Mutating a minibinder against trans-aconitate 2-methyltransferase

The target was trans-aconitate 2-methyltransferase from Actinomycetes, or possibly one domain of it, and the starting design was a 66-residue minibinder. All structures and outcomes here came from computer models, and none was checked by experiment.

Target sequence: MTTADSSGYAPEWLRLREPADTAARAADLVALLPAVPAVIRDLGCGTGAMGRWLSGRLPKPQRWILHDQDQRLLKIAARSLPPGISVVTEQADVTRLGFGGTSLVTASALLDLLTEEEIQRLVKSCVDAQSPALFTLSVTGSARLTAADAADEALNTAFNDHQRRDGKLGPEAVAVTAAEFQRYGWTVHTRLSPWQLGPEHRELIDAWYRGFVAAAREEQPDLTVPEDRQITEVTVHHQDLLALP

Starting design: MTLEEAQAAVAAGGNITEEPDEEDPELRSYRFSVGDKSVSANIHLEFLERHPDYLLERFRELVAEQ

Computed backbone of the complex, before any changes:
Amino acid sequence: MTTADSSGYAPEWLRLREPADTAARAADLVALLPAVPAVIRDLGCGTGAMGRWLSGRLPKPQRWILHDQDQRLLKIAARSLPPGISVVTEQADVTRLGFGGTSLVTASALLDLLTEEEIQRLVKSCVDAQSPALFTLSVTGSARLTAADAADEALNTAFNDHQRRDGKLGPEAVAVTAAEFQRYGWTVHTRLSPWQLGPEHRELIDAWYRGFVAAAREEQPDLTVPEDRQITEVTVHHQDLLALP
Amino acid sequence: MTLEEAQAAVAAGGNITEEPDEEDPELRSYRFSVGDKSVSANIHLEFLERHPDYLLERFRELVAEQ
């Protein structure tokens, strides 16, 4: 389940991050698909940002099935995908889906939220369906902030520990997912997909930093962080993964 | 949703319900249910026009997952 949607700020957060996500995604992975996908299944679709990004990069016809557990987000996604593609949304726990009839499985910012057992089920579902998978924007455990602060190493460590709560893979997710696909003999391609945020991303930096510190403090309640910090640039490291049968 | 579709769901021990969307007149919300399983979906009418068997096919998939 994608929790980028959690609480009352989820749709606004997804809107705010979409330009940075679009800029960061490794579009060259799409060119590696061996066939034109006719049926695309997007897991944890949120407001539909993956479909908005990817549909223009694929020939028509395209049929999209968008999954999320949050019905509010699904209604937004159903109304805001580009014209000329066929779209259905379904409320679902994406860790318990079968992918029969699917030509491409996609997800954005999902893998780090999953446990190893959930990754194993996800990969098995892709393998059983013989569907390639494109997973974008999974955190890899490093953020670099400018101006730098002595607290940054501790913040990153605490944030990564927070991402591992409840058995979630957090920063290990891309590597674990790649290894699981490779165990089935699949080919895996990875690409760096960092957010590279500057002054034009002020609102995103502020929202991201608040969440970054909040998560770190849940893990390390005594963590000392400057309250009036001026951040002008942030690099948040992500990876994209393409898995091919 | 056609009468045939509704009758097929009942005959299999389930149900398909349809509700219009408050904001988009071309969008319908469906709930497919059988036993303890259910799926909620939002589907454009144009999609169903192009895929007229979709509701029954999706319902049958849900039955098979029992």

The binder's third strand paired with a target strand, with binder Ser40 and Asn42 making backbone hydrogen bonds to target Gln91 and Thr89. On one side, binder Asp21, Glu23 and Leu27 met a target helix bearing Lys75, Ala78 and Arg79. On the other, the binder's second and third helices lay against target Arg63, Val88 and Glu90. Each mutant was compared with its parent, the best design up to that point.

1. The first mutant combined D21I, E23K, L27N and H51N. Binder Asp21 had formed salt bridges with target Lys75 and Arg79, and Glu23 with Arg79, while Leu27 and His51 rested on target Ala78 and Arg63. Predicted binding was greatly reduced, and no reliable pose emerged. Removing two acids and adding a lysine beside a basic helix may have hurt, though no single mutation could be blamed.

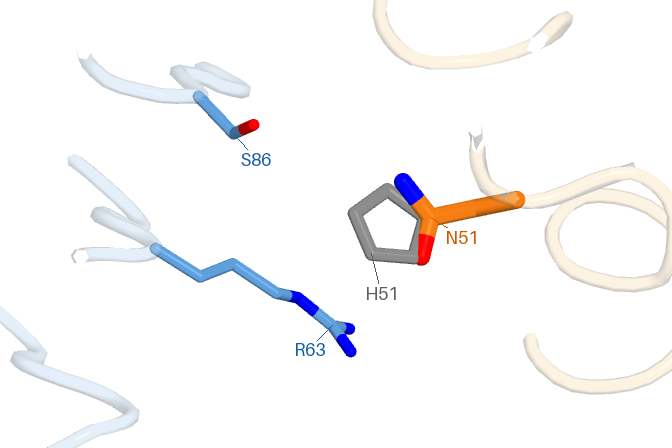
H51N near target Arg63 and Ser86, with the mutant laid onto the parent's pose; in close-ups the old side chain is gray, the new one orange and target residues blue. These views use one predicted model apiece and draw its polar contacts as dashes; the text goes by what most predictions agree on, which may be fewer bonds.

2. L27V shortened the binder's second-strand leucine, which touched target Ala78. This was predicted to diminish binding sharply, and the binder could no longer be placed with confidence. Valine is also hydrophobic, but it branches closer to the backbone and perhaps could not reach the helix.

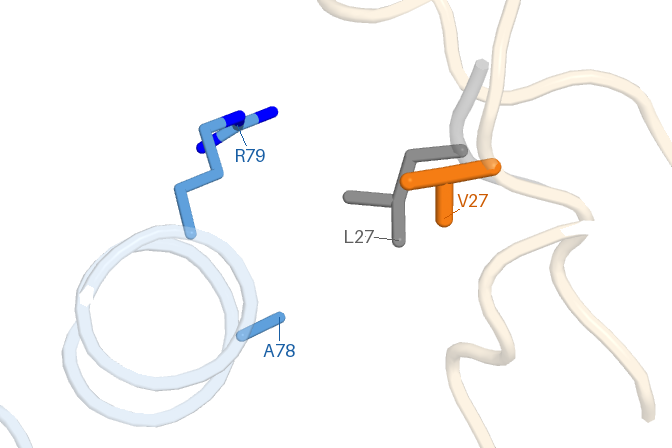
L27V beside target Ala78 and Arg79.

3. L27A, S40F, A41K and F47L came together. Binder Leu27 had touched target Ala78, Ser40 had paired with Gln91, Ala41 had met Glu90, and Phe47 had covered Arg63 and Ser86 through Val88. The mutant was far inferior by the score and had no dependable pose. Shortening Leu27 was again a suspect, but the effects could not be separated.

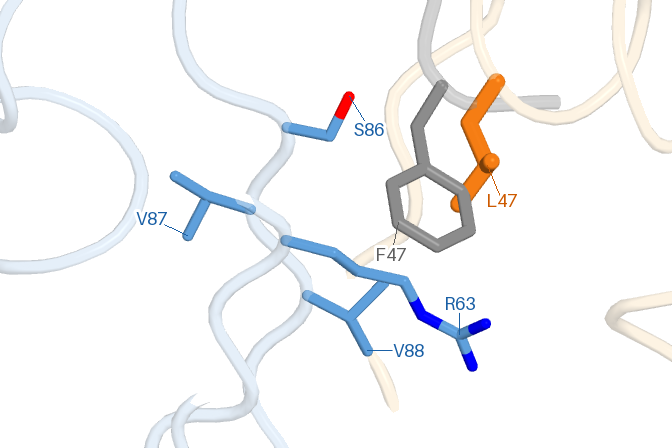
F47L, laid onto the parent's pose, with target Arg63, Ser86, Val87 and Val88.

4. The next mutant carried A41F, N42R, F47Y and Y54M. Binder Ala41 and Phe47 had the contacts just described, Asn42 hydrogen-bonded to target Gln71 and Thr89 beside Lys75, and Tyr54 touched target Arg63, Val88 and Glu90. Predicted binding fell steeply, leaving the pose uncertain. Among several possible causes, an arginine at 42 would replace a compact hydrogen-bonding group with a positive charge next to target Lys75.

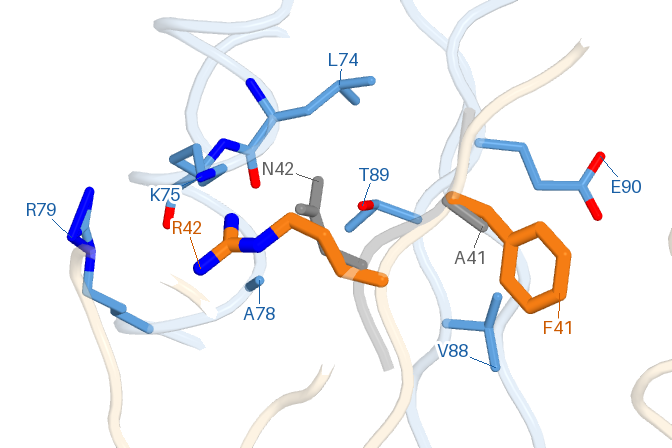
N42R and A41F, laid onto the parent's pose, near target Lys75, Val88, Thr89 and Glu90.

5. I43E put an acid in the binder's third strand, where isoleucine had leaned on target Val88. The mutation was predicted to diminish binding greatly, and no convincing complex was found. Burying a charge against a hydrophobic valine was probably costly.

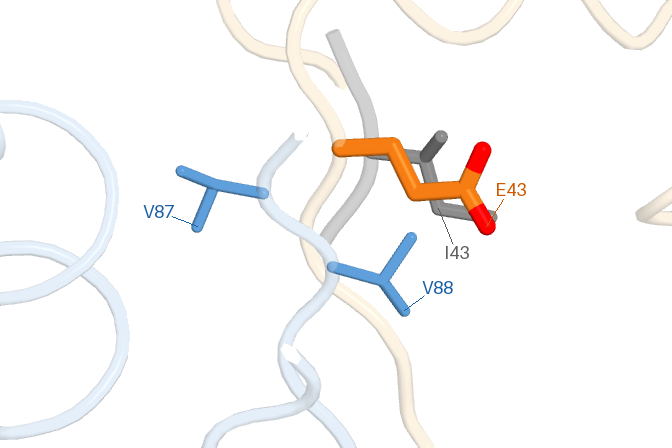
I43E next to target Val87 and Val88.

6. This mutant joined E18L, D21I, L27I and S40Y. Binder Glu18 had no regular target partner, whereas Asp21 bridged to target Lys75 and Arg79, Leu27 touched Ala78, and Ser40 paired with Gln91. By the score it was much inferior, with no trustworthy pose. Losing the acid or reshaping position 27 might have contributed, but neither was isolated.

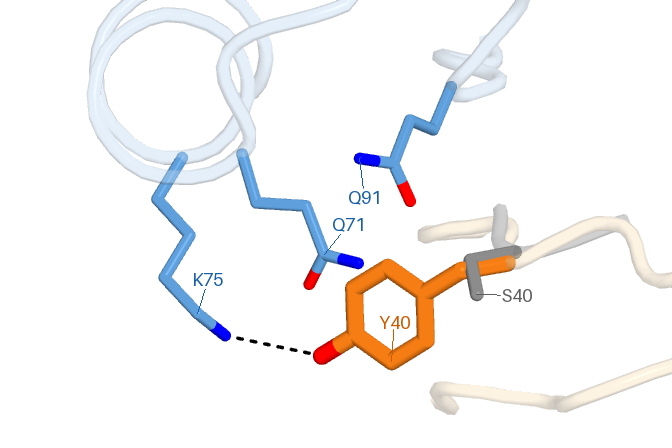
S40Y with target Gln71, Lys75 and Gln91.

7. I43L exchanged the binder isoleucine on target Val88 for its isomer. Predicted binding was improved, and this mutant became the parent. Leu43 still rested on Val88, so the position stayed hydrophobic and perhaps fitted more comfortably. The contacts did not explain the gain: binder Asp21, Ala41 and Phe47 actually lost touch with target Lys75, Glu90 and Arg63, respectively.

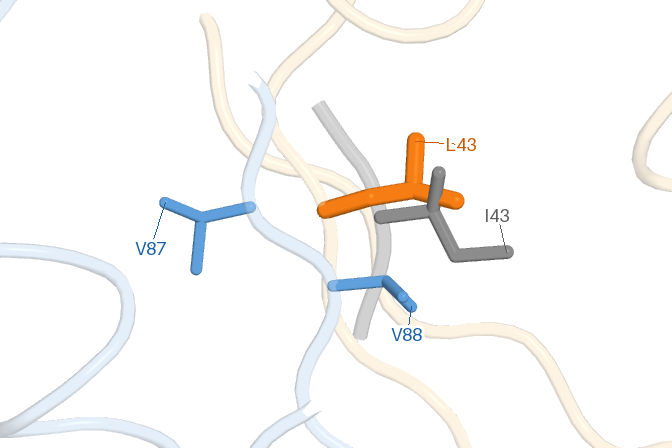
I43L beside target Val87 and Val88.

8. D21E, E23Y, F47L and H51D were made together. Binder Asp21 and Glu23 had both bridged to target Arg79, Phe47 had covered Ser86 through Val88, and His51 now hydrogen-bonded to Ser86. The set was predicted to boost binding, and all four were carried forward with I43L. Binder Glu21 reached target Lys75, while Asp24 and Glu26 took over Arg79. Binder Leu47 touched only Ser86, Tyr23 and Asp51 had no lasting partners, and Leu27 left Ala78. Engaging both basic helix residues may have outweighed the losses, though the credit belonged to the group.

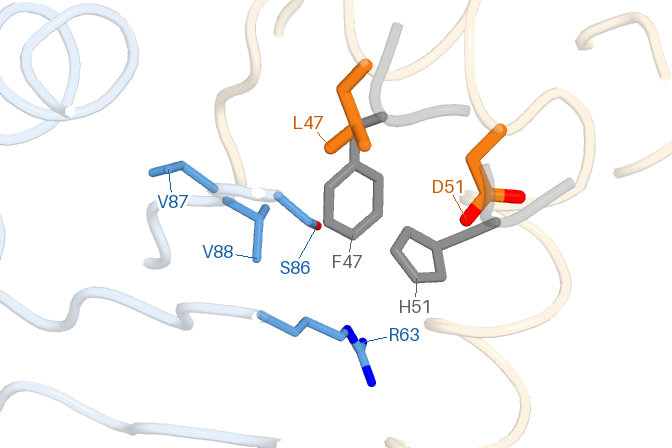
F47L and H51D near target Arg63, Ser86, Val87 and Val88.

9. E21D shortened the binder loop acid that bridged to target Lys75. Predicted binding was greatly reduced. Asp21 turned to target Arg79, binder Asp24 and Glu26 lost their bridges there, and binder Leu27 moved from Lys75 to Ala78. In this parent, glutamate's extra carbon apparently let it serve Lys75 and leave Arg79 to its neighbours.

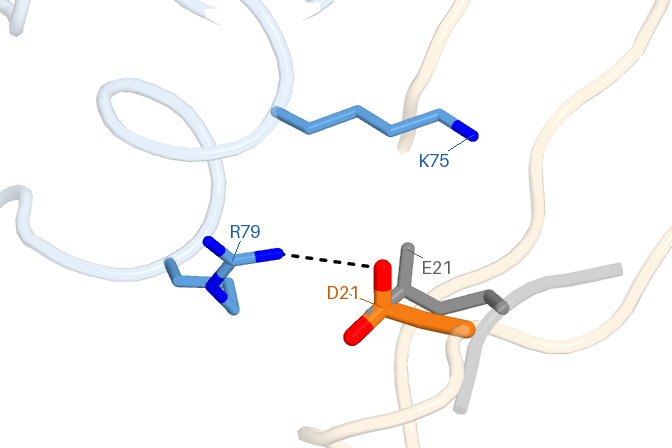
E21D with target Lys75 and Arg79, the parent laid onto the mutant's pose.

10. D24E, S29F, Y54F and E61A were combined. Binder Asp24 and Glu61 had bridged to target Arg79 and Arg63, Ser29 had grazed Lys75, and Tyr54 had rested on Val88. The result was far inferior by the score. Binder Glu24 kept its bridge, Phe29 met target Lys75, and Phe54 spread over a wider patch including Trp64 and Ile65. However, the bridges from binder positions 26 and 61 vanished, as did Ser40's hydrogen bonds to target Gln71 and Gln91. The added packing seemingly could not repay those polar losses.

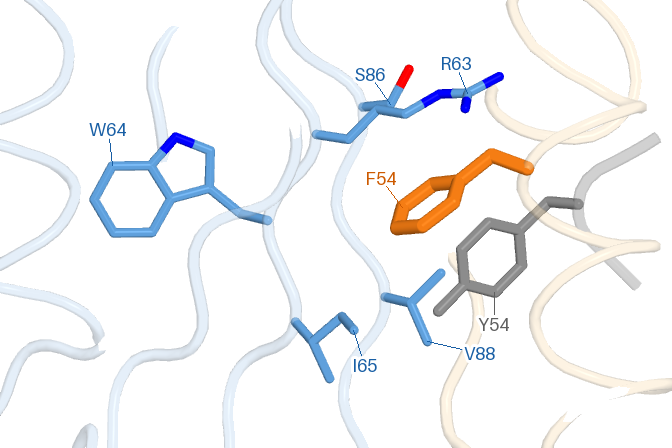
Y54F with target Arg63, Trp64, Ile65, Ser86 and Val88, the parent laid onto the mutant's pose.

11. Y23K, L27V, S38R and L47F followed. Binder Tyr23 and Ser38 had no consistent target contacts, while Leu27 touched target Lys75 and Leu47 touched Ser86. Together they were predicted to diminish binding severely, and the pose became unreliable. L27V had already been damaging alone, and two added positive charges may have suited this basic surface poorly.

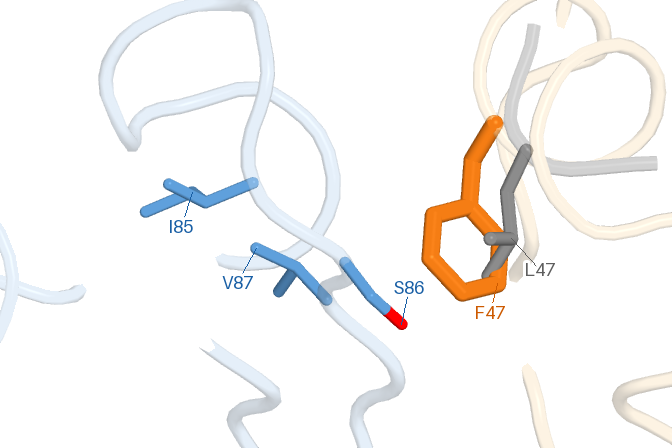
L47F, laid onto the parent's pose, near target Ile85, Ser86 and Val87.

12. L62D replaced a leucine in the binder's third helix that only brushed target Glu90. Predicted binding dropped heavily, with no credible pose. Repulsion from Glu90 was possible, but so was the loss of a hydrophobic residue supporting the binder's own fold.

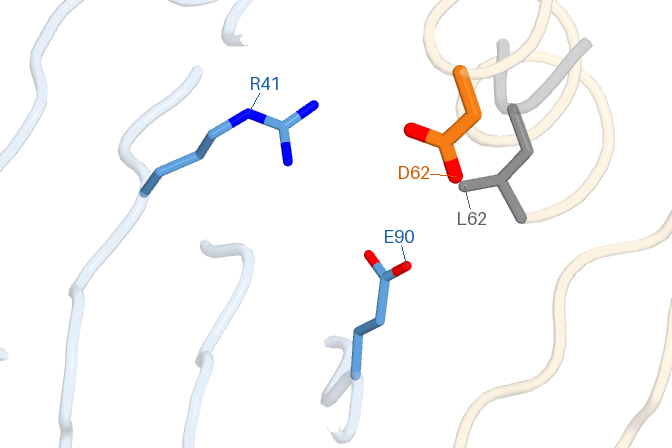
L62D with target Arg41 and Glu90.

13. R50E reversed a charge in the binder's second helix, where arginine lightly touched target Ile85 and Ser86. The mutant proved much inferior by the score. Glu50 found no steady partner, and binder Glu26 lost its bridge to target Arg79. These small changes hardly explained so large an effect.

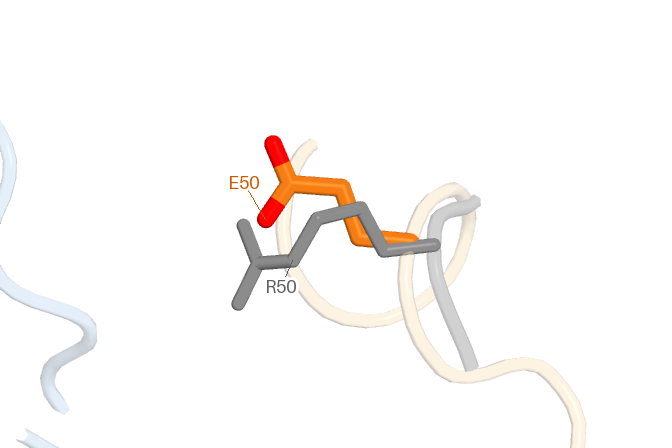
R50E, the parent laid onto the mutant's pose, with no target residue close enough to draw.

14. R50G removed that same side chain from beside target Ile85 and Ser86. Predicted binding was again greatly reduced, this time without a well-defined pose. Glycine tends to weaken helices, but since glutamate also fared badly, the arginine itself probably mattered, perhaps in holding the binder's shape.

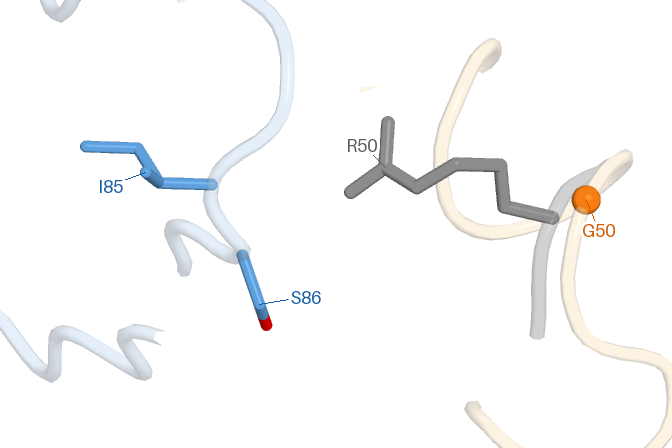
R50G, laid onto the parent's pose, near target Ile85 and Ser86.

15. L62R placed a positive charge where binder Leu62 skimmed target Glu90. It was predicted to diminish binding. Arg62 did form a salt bridge with Glu90, but binder Val39 lost contact with that residue and binder Glu26 lost target Arg79. With both charge signs doing worse, leucine's hydrophobic character looked more important than charge pairing.

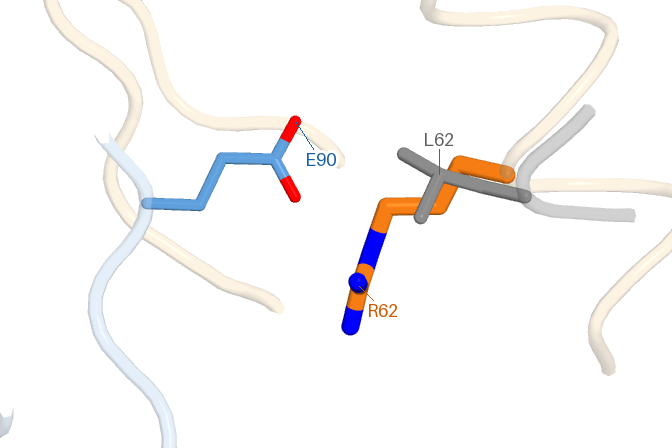
L62R beside target Glu90.

16. L62K offered another basic replacement for the binder leucine near target Glu90. By the score, it was far inferior. Lys62 also bridged to Glu90, and binder Arg50 gained contact with target Gly84. The contacts did not account for the decline, which again suggested a structural role for leucine.

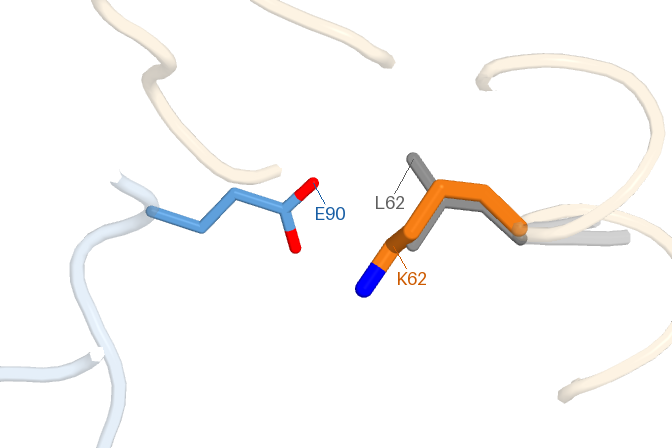
L62K beside target Glu90.

The best design overall was mutant 8, carrying D21E, E23Y, I43L, F47L and H51D. It had a confidently modelled interface and was far superior to the start by the score.

Final design: MTLEEAQAAVAAGGNITEEPEEYDPELRSYRFSVGDKSVSANLHLELLERDPDYLLERFRELVAEQ

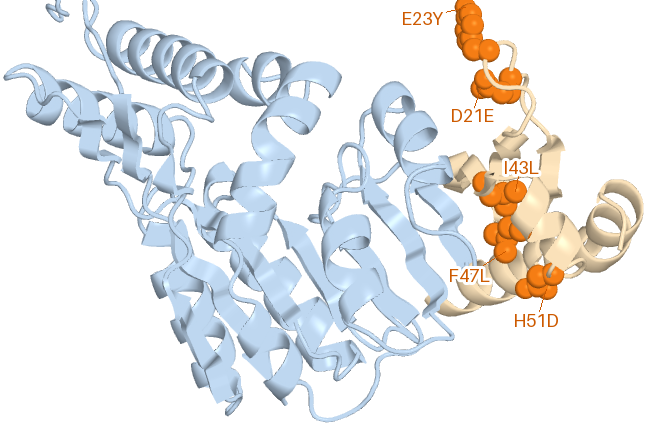
The final complex, with the target pale blue, the binder pale orange and side chains that differ from the start as orange spheres.

For this target, the predictions favored a paired strand flanked by acidic side chains. Binder Ser40 and Asn42 held the backbone of target Gln91 and Thr89 and hydrogen-bonded to Gln71. Binder Glu21 had the length to reach target Lys75, with Asp24 and Glu26 serving Arg79. On the other flank, binder Glu61 and Glu65 paired with target Arg63 and Arg41, while binder Arg58 paired with target Glu90.

The models also preferred leucine at binder position 27 against the target helix, and at 43, beside Tyr54, on target Val88. Binder Arg50 and Leu62 were worth keeping despite their faint contacts. The changes to avoid, by these predictions, were shortening Leu27 or Glu21, putting an acid at 43, and trading Leu62 for a charge, even one that made a new salt bridge.